The target was an adaptor protein ClpS core domain-containing protein, or possibly one domain of it, with the sequence: MIVLDDDFNTFQHVTECLLKYIPGMTLPLARQLTVQVDAEGQAVVWVGPQEQAELYHQQLLREGLTMAPLEPA

The starting binder was a nanobody (VHH) of 126 residues: QVQLVESGGGLVQAGDSLRLSCAASGRTSSKSDSGWFRQALGKEREFVAVISWDGGSTYYTDSVKGRFTISRDNAKNTVYLQMNSLKPEDTAVYYCARGFLDIYPGGRIEIDVAYWGQGTQVTVSS

Here is the predicted structure of the unmutated complex.
């Protein structure tokens, strides 16, 4: 599951969303992924079963993050 | 790629003013907290000033309070440090930084730096 760069979300909002919705997420990792999205245009934030990926993808979309389409694992 | 580029450094006399600028080159899509650090010859890099991403919070190290002002222009994606009443003790390489501002109990402030600038020399002669 991939988060994409956009020009309207803050570092804080992206980081908080990852912490809130992605299981096992830590603050250092969420910050690292936030910076990676900004610097590299995208980051993989979750790998796992399709049903869980669909849930997290929908939750992050609802928070206003820009998300790549889901790919089968 | 985001690159931070400082400008406005130079050689000045004690009591003079300088304004440092830090512009992000390339595309940046997210707003971040920003700050200025400095490193004098033979010393560790030290915190000078930080500003939150929305401009609502600013913090300064004690030795510059009342003399230095941090500000930002989000439309230009630029952070400024206005340095007034400069002293020889202010001589250092000044670095801009972008990242995450952490405020801890007891008022300790850190910035978790995602990007550093290359530095600009400020030299204050007596």
């Amino acid at each position: 599951m991939i988060v994409l760069d956009d020009d309207f979300n803050t570092f804080q909002h992206v980081t908080e969303c990852l912490l809130k919705y992605i299981p096992g997420m830590t603050l250092p990792l969420a910050r690292q992924l936030t910076v990676q999205v900004d610097a590299e245009g995208q980051a993989v934030v979750w790998v796992g079963p399709q049903e869980q990926a669909e849930l997290y993808h929908q939750q992050l979309l609802r928070e206003g993050l820009t998300m790549a389409p889901l790919e089968p694992a | 790629q985001v690159q931070l580029v400082e400008s406005g450094g130079g050689l000045v006399q004690a009591g003079d003013s300088l304004r440092l600028s830090c512009a992000a080159s390339g595309r940046t899509s997210s707003k971040s907290d920003s700050g200025w650090f400095r490193q004098a010859l033979g010393k560790e890099r030290e915190f000078v000033a930080v500003i939150s991403w929305d401009g609502g919070s600013t913090y300064y190290t004690d030795s510059v309070k009342g003399r230095f002002t941090i500000s930002r222009d989000n439309a230009k994606n630029t952070v400024y440090l206005q340095m007034n009443s400069l002293k020889p003790e202010d001589t250092a390489v000044y670095y801009c930084a972008r990242g995450f501002l952490d405020i801890y109990p007891g008022g300790r402030i850190e910035i978790d730096v995602a990007y550093w600038g290359q530095g600009t020399q400020v030299t204050v002669s007596s």

Residues are numbered sequentially along each chain, without antibody-specific numbering. The site on the target comprised strand residue L4, an acidic loop from D5 to T10, and a helical surface running from F11 to T15 and from R31 to E40, ending at loop residue G41. The nanobody's CDR1 lay along the acidic loop and reached F11, Q12 and D38, while CDR2 touched T10 and CDR3 covered F11 and the helix bearing R31, V35 and D38.

All structures and outcomes described here were computed, so each verdict reflects a modelled interface and no laboratory measurement. Each round edited the best design so far, called the parent, and was compared with it.

Round 1 combined S29→G in CDR1 with F100→L and D102→S in CDR3, and the variant was predicted to bind far worse. In the parent, S29 hydrogen-bonded to the backbone of target D6, F100 packed against target F11, R31, T34 and V35, and D102 formed a salt bridge with target R31. The edits removed a hydroxyl, an aromatic ring and a charge together. The variant could not be placed reliably, and no single edit could be blamed.

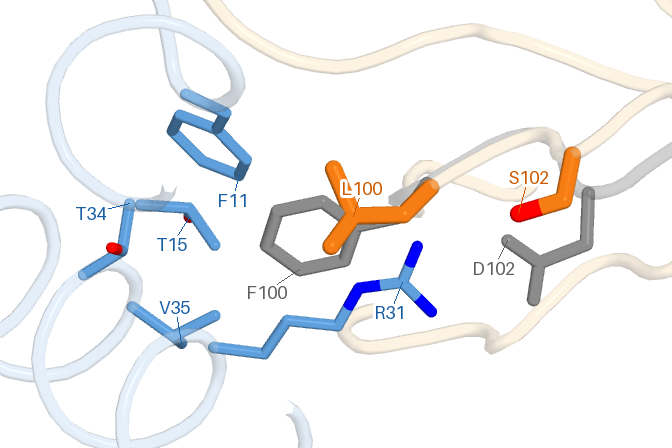
F100→L and D102→S, laid onto the parent's pose near target F11, R31 and V35, with old side chains gray, new ones orange and target residues blue. Only one of the repeated predictions is pictured each time, with dashes for its possible hydrogen bonds; the text counts only contacts that most of the models share.

In round 2, W53→F in CDR2 accompanied G99→A and F100→L in CDR3, and predicted affinity was lower. W53 had rested against target T10, whereas G99 only grazed target F11. Shrinking both aromatic side chains may have thinned the packing, but the modelled pose was too uncertain to confirm this. The parent was kept.

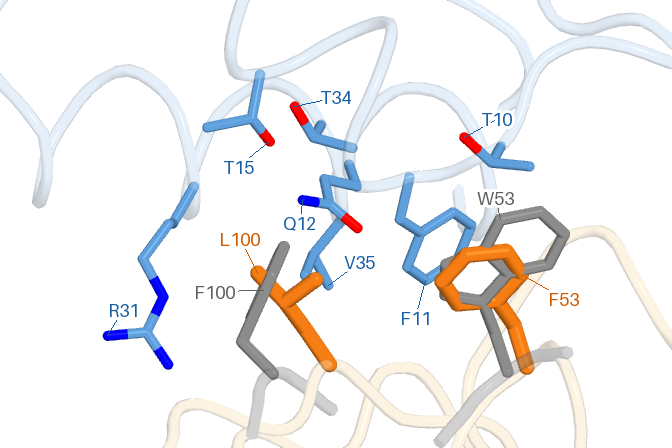
F100→L and W53→F, with target T10, F11, R31 and V35.

Round 3 introduced S29→N and S32→T in CDR1 and Y115→W in CDR3, a set computed to be strongly unfavorable. S29 had lain along target D6 and D7, S32 against target F11, and Y115 over target V35 and A39 with a hydrogen bond to D38. Each replacement was larger, and tryptophan lacks the tyrosine hydroxyl. Crowding or a lost hydrogen bond was plausible, though no dependable pose emerged.

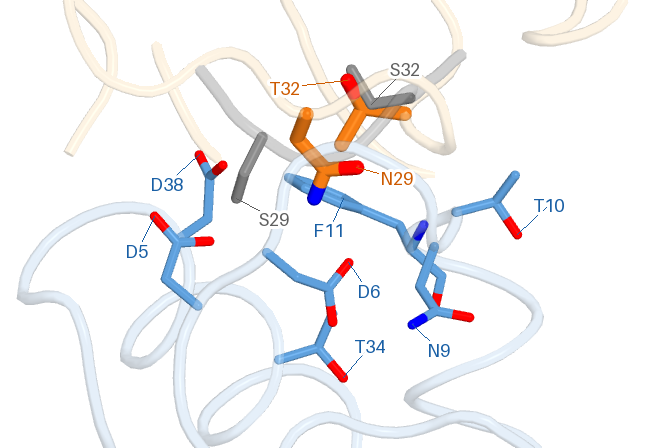
S29→N and S32→T, laid onto the parent's pose beside target D6, F11 and D38.

The edits of round 4, T28→W and S30→R in CDR1 with G99→R in CDR3, were expected to hurt binding severely. T28 had hydrogen-bonded to target D38, and S30 to the backbone of target N9 while touching T10 and F11. Although arginine might seem suited to an acidic site, this combination of bulk and charge left the binding mode unresolved, and the individual effects could not be separated.

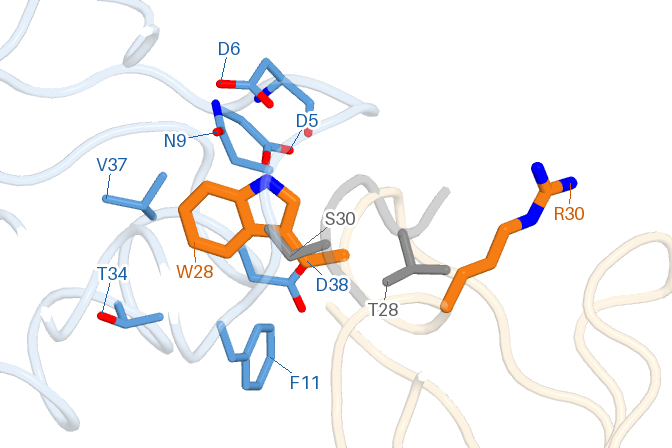
T28→W and S30→R, laid onto the parent's pose among target D5, D6, N9, F11 and D38.

Round 5 made K31→Y and S32→N in CDR1 and D102→G in CDR3, giving a variant predicted to bind worse. K31 had bonded to target F11 from backbone to backbone, a contact that need not depend on its side chain, and S32 had packed against the same residue. Glycine could not maintain the salt bridge from D102 to target R31. That loss may have contributed, but the model offered no trustworthy arrangement to inspect.

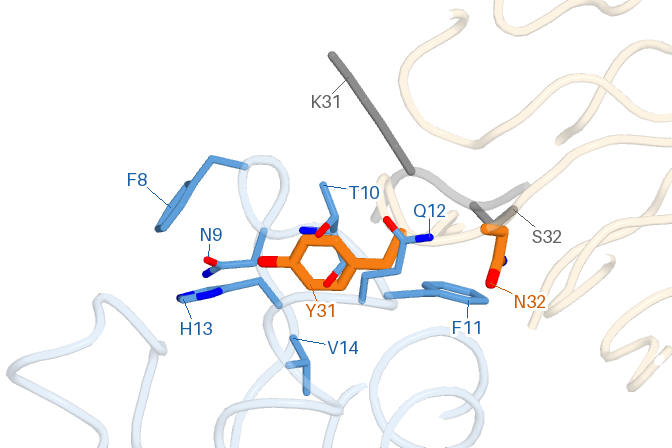
K31→Y and S32→N, laid onto the parent's pose near target N9, T10, F11 and Q12.

Round 6 tested D112→R alone in CDR3, and predicted affinity was much lower. The aspartate had formed a salt bridge with target R31, so the edit put a positive charge where a negative one had faced the target's arginine. Although the variant found no settled pose, lost attraction and new repulsion were the likely explanation.

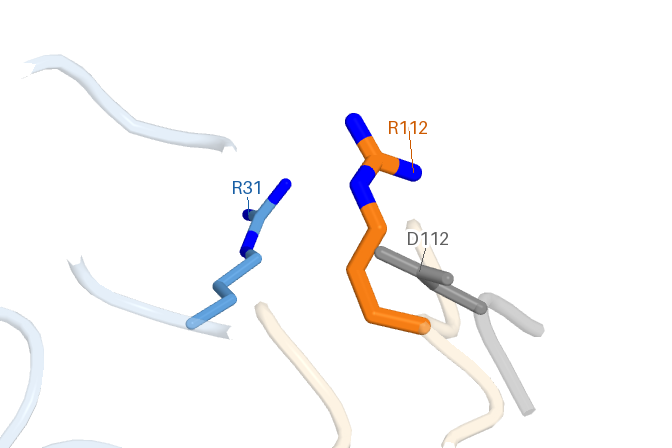
D112→R beside target R31.

In round 7, K31→R in CDR1 with I103→P and Y104→L in CDR3 was computed to be about neutral. The binder's new arginine kept the backbone bond to target F11 and added salt bridges to D5 and D38, hydrogen bonds to the D6 and N9 backbones, and packing against N9 and T10. Binder S30 lost its contact with target F11, and positions 103 and 104 had no lasting target contact before or after. The contacts did not explain why a richer polar network brought no predicted gain, and the parent was retained.

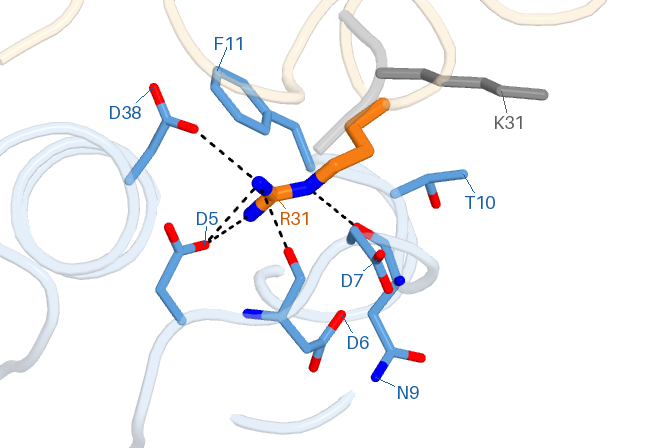
K31→R, with target D5, D6, N9, T10, F11 and D38.

The CDR3 edit G99→Y, made alone in round 8, was expected to hurt binding. Glycine had only brushed target F11, so little direct contact was at stake, and the tyrosine variant could not be positioned with confidence. A large ring may have disturbed the shape of CDR3 next to F100, although the contacts alone did not account for the result.

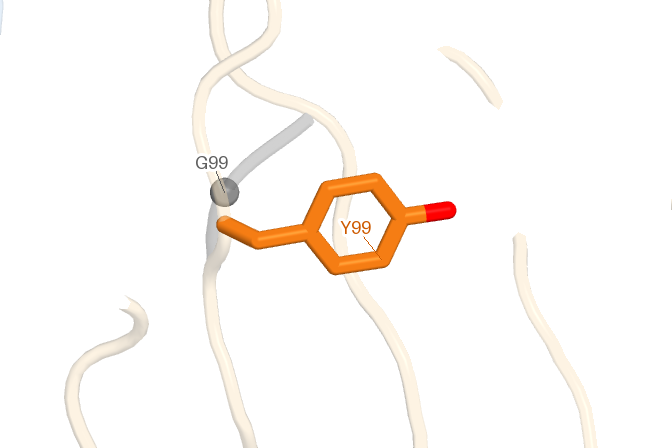
G99→Y, laid onto the parent's pose, with no target residue near enough to be drawn.

Round 9 made the single edit F100→E, which was computed to be highly unfavorable. The phenylalanine had covered a largely nonpolar patch formed by target F11, T34 and V35 alongside R31. No reliable complex was obtained with glutamate. Its carboxylate would be costly to bury there, and any attraction to target R31 apparently could not make up for the missing ring.

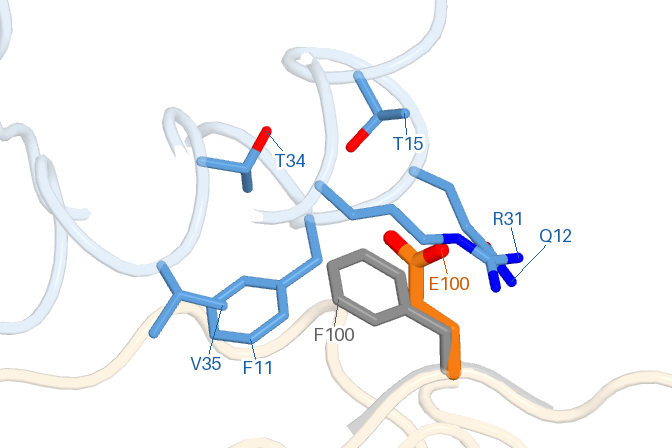
F100→E, laid onto the parent's pose against target F11, R31, T34 and V35.

With S29→R in round 10, predicted affinity was essentially unchanged. The arginine formed a salt bridge with target D5 and preserved both the packing against D7 and the backbone hydrogen bond to D38, but it gave up serine's contacts with D6. One polar interaction seemed to have been traded for another of similar worth, and the edit was not carried forward.

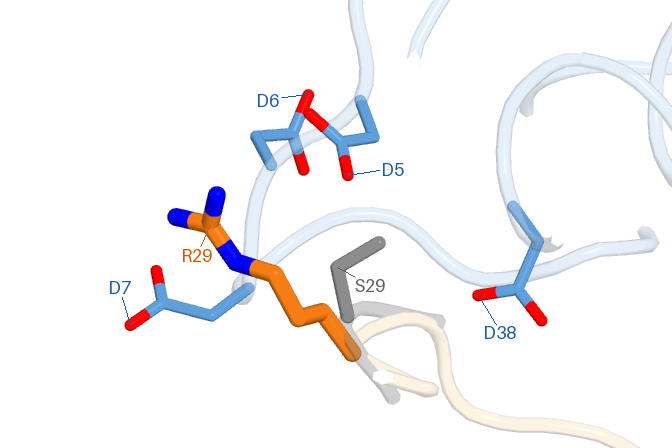
S29→R, with target D5, D6, D7 and D38.

Round 11 introduced A114→N in CDR3, and the variant was predicted to bind worse. The alanine's methyl group had packed against target V35, a close fit between small nonpolar side chains. Asparagine is larger and needs hydrogen-bonding partners that valine's side chain cannot supply. This probably made it a poor match, though its placement remained uncertain.

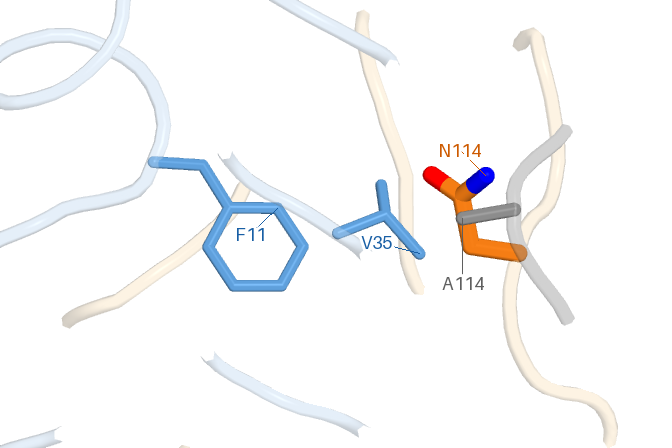
A114→N near target F11 and V35.

Round 12 brought together S32→N, F100→Y and D102→L, and these were expected to hurt binding greatly. S32 and F100 had both packed against target F11, and D102 had paired with target R31. Tyrosine kept the ring but added a hydroxyl near a nonpolar patch, while leucine removed the charge. With no well-defined pose, the effect could be assigned only to the group.

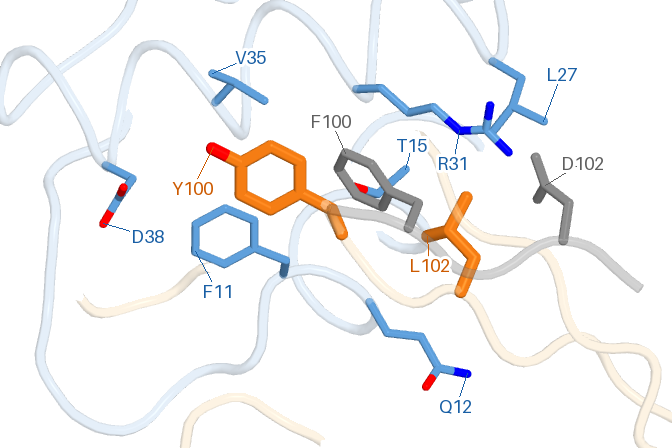
F100→Y and D102→L, with target F11, L27, R31 and V35.

In round 13, the single CDR1 edit S30→F was predicted to bind far better. Serine had hydrogen-bonded to the backbone of target N9 and touched T10 and F11. Phenylalanine instead packed among target F11, V14, T34 and V37, bordered by D5, D6, N9 and D38, while its backbone hydrogen-bonded to the D6 backbone and to D38. The ring appeared to fill a hydrophobic pocket between the acidic loop and the helices that serine was too small to occupy. Elsewhere, binder T28 gained packing against target D6 and D7, and framework V2 gained a backbone bond to target A39, with which Y115 lost contact. This variant became the parent.

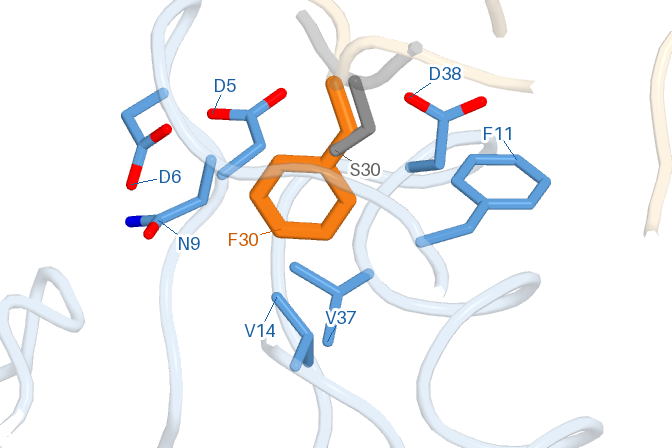
S30→F among target D5, D6, N9, F11, V14, V37 and D38.

Round 14 added K31→M in CDR1 and R98→K and G99→A in CDR3, and predicted affinity was higher. Methionine kept the contacts that lysine made in the new parent, namely backbone bonds to target N9 and F11 and packing against T10. K98 preserved arginine's salt bridge to target D38 and also packed against F11, which A99, like glycine, only skimmed. Binder A114 gained contact with target F11, and Y115 packed against D38 and A39. CDR3 may therefore have settled more closely, but no edit could be credited individually. All three were carried forward.

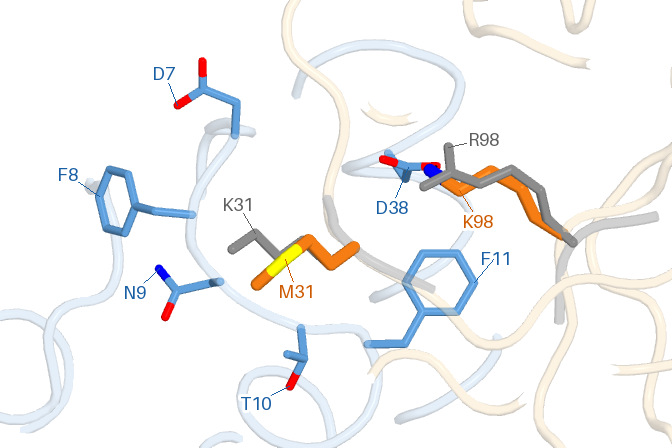
K31→M and R98→K, with target N9, T10, F11 and D38.

The CDR1 edit T28→L in round 15 left predicted binding much as it was. In this parent, threonine hydrogen-bonded to target D5 and packed against D6 and D7. Leucine lost the hydrogen bond but lay against all of these aspartates, suggesting that added surface contact roughly offset the loss. T28 was retained.

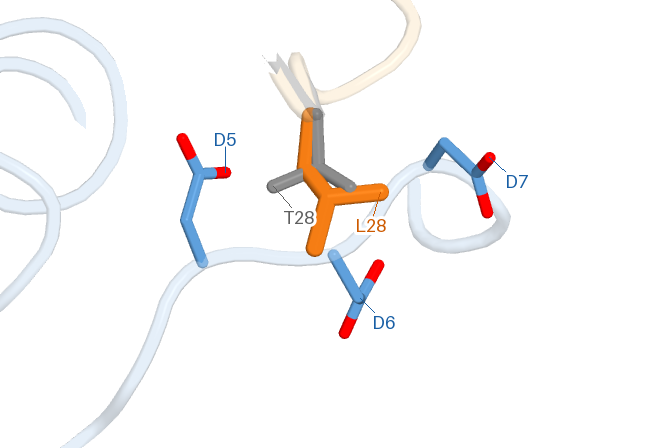
T28→L beside target D5, D6 and D7.

Round 16 made the reversion F30→S, which was computed to be strongly unfavorable. Serine kept the backbone bonds to target D6 and D38, added a hydrogen bond to the D6 backbone and still touched F11. However, the remaining packing disappeared, including that with target V14, T34 and V37, and binder A114 lost contact with F11. Because the backbone bonds survived, the result pointed to the buried ring as the source of the predicted benefit. F30 stayed.

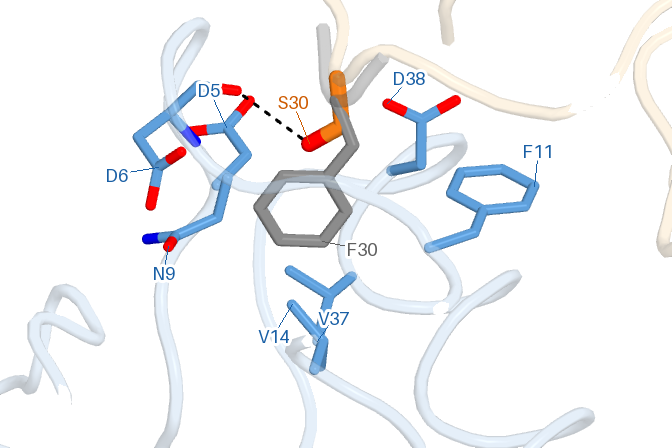
F30→S, with target D6, F11, V14, V37 and D38.

In round 17, S57→I in CDR2 was expected neither to help nor to hurt. Neither side chain made persistent contact with the target, so the added hydrophobic surface presumably had nothing to pack against. The parent was left unchanged.

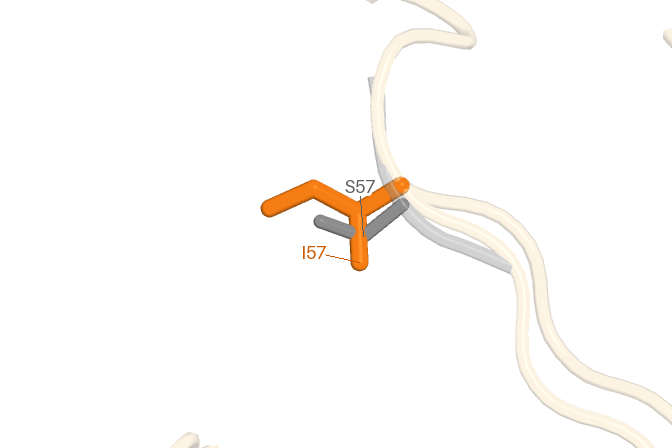
S57→I, with no target residue close enough to be shown.

The best design overall was that of round 14, carrying S30→F, K31→M, R98→K and G99→A. It was predicted to bind far better than the starting nanobody, although its modelled interface was only moderately confident. Its sequence was: QVQLVESGGGLVQAGDSLRLSCAASGRTSFMSDSGWFRQALGKEREFVAVISWDGGSTYYTDSVKGRFTISRDNAKNTVYLQMNSLKPEDTAVYYCAKAFLDIYPGGRIEIDVAYWGQGTQVTVSS

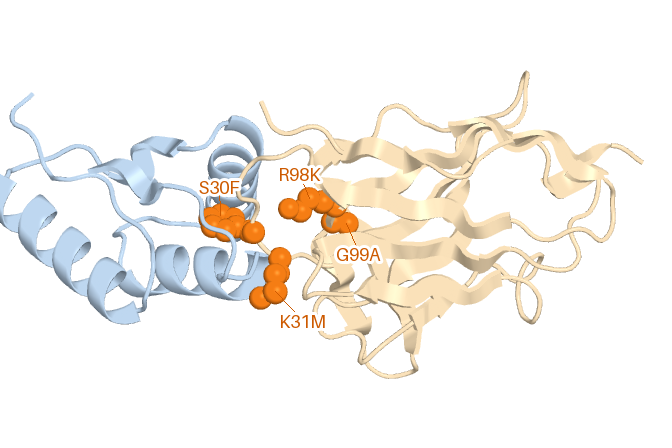
The whole final complex, with the target pale blue, the binder pale orange and the side chains that differ from the start as orange spheres.

Taken together, the predictions favored a binder that surrounded target F11 with nonpolar contacts and paired with the charges nearby. The clearest preference was for a large hydrophobic side chain at binder position 30, where phenylalanine reached target F11, V14, T34 and V37. In CDR3, they favored keeping phenylalanine at 100, small nonpolar alanine at 114 against target V35, and aspartate at 112 opposite target R31. The best design also held an acid at 102 for target R31, a base at 98 and tyrosine at 115 for target D38, and backbone bonds from CDR1 to the target's loop, though none of these was tested in isolation.

The predictions disfavored serine at 30, bulky tyrosine at 99, an acid at 100, a positive charge at 112 and a polar amide at 114. Extra salt bridges from CDR1 to the target's aspartates brought no computed gain, nor did a hydrophobic residue away from the interface. Filling the pocket beside target F11 while preserving the CDR3 contacts was what the predictions rewarded most.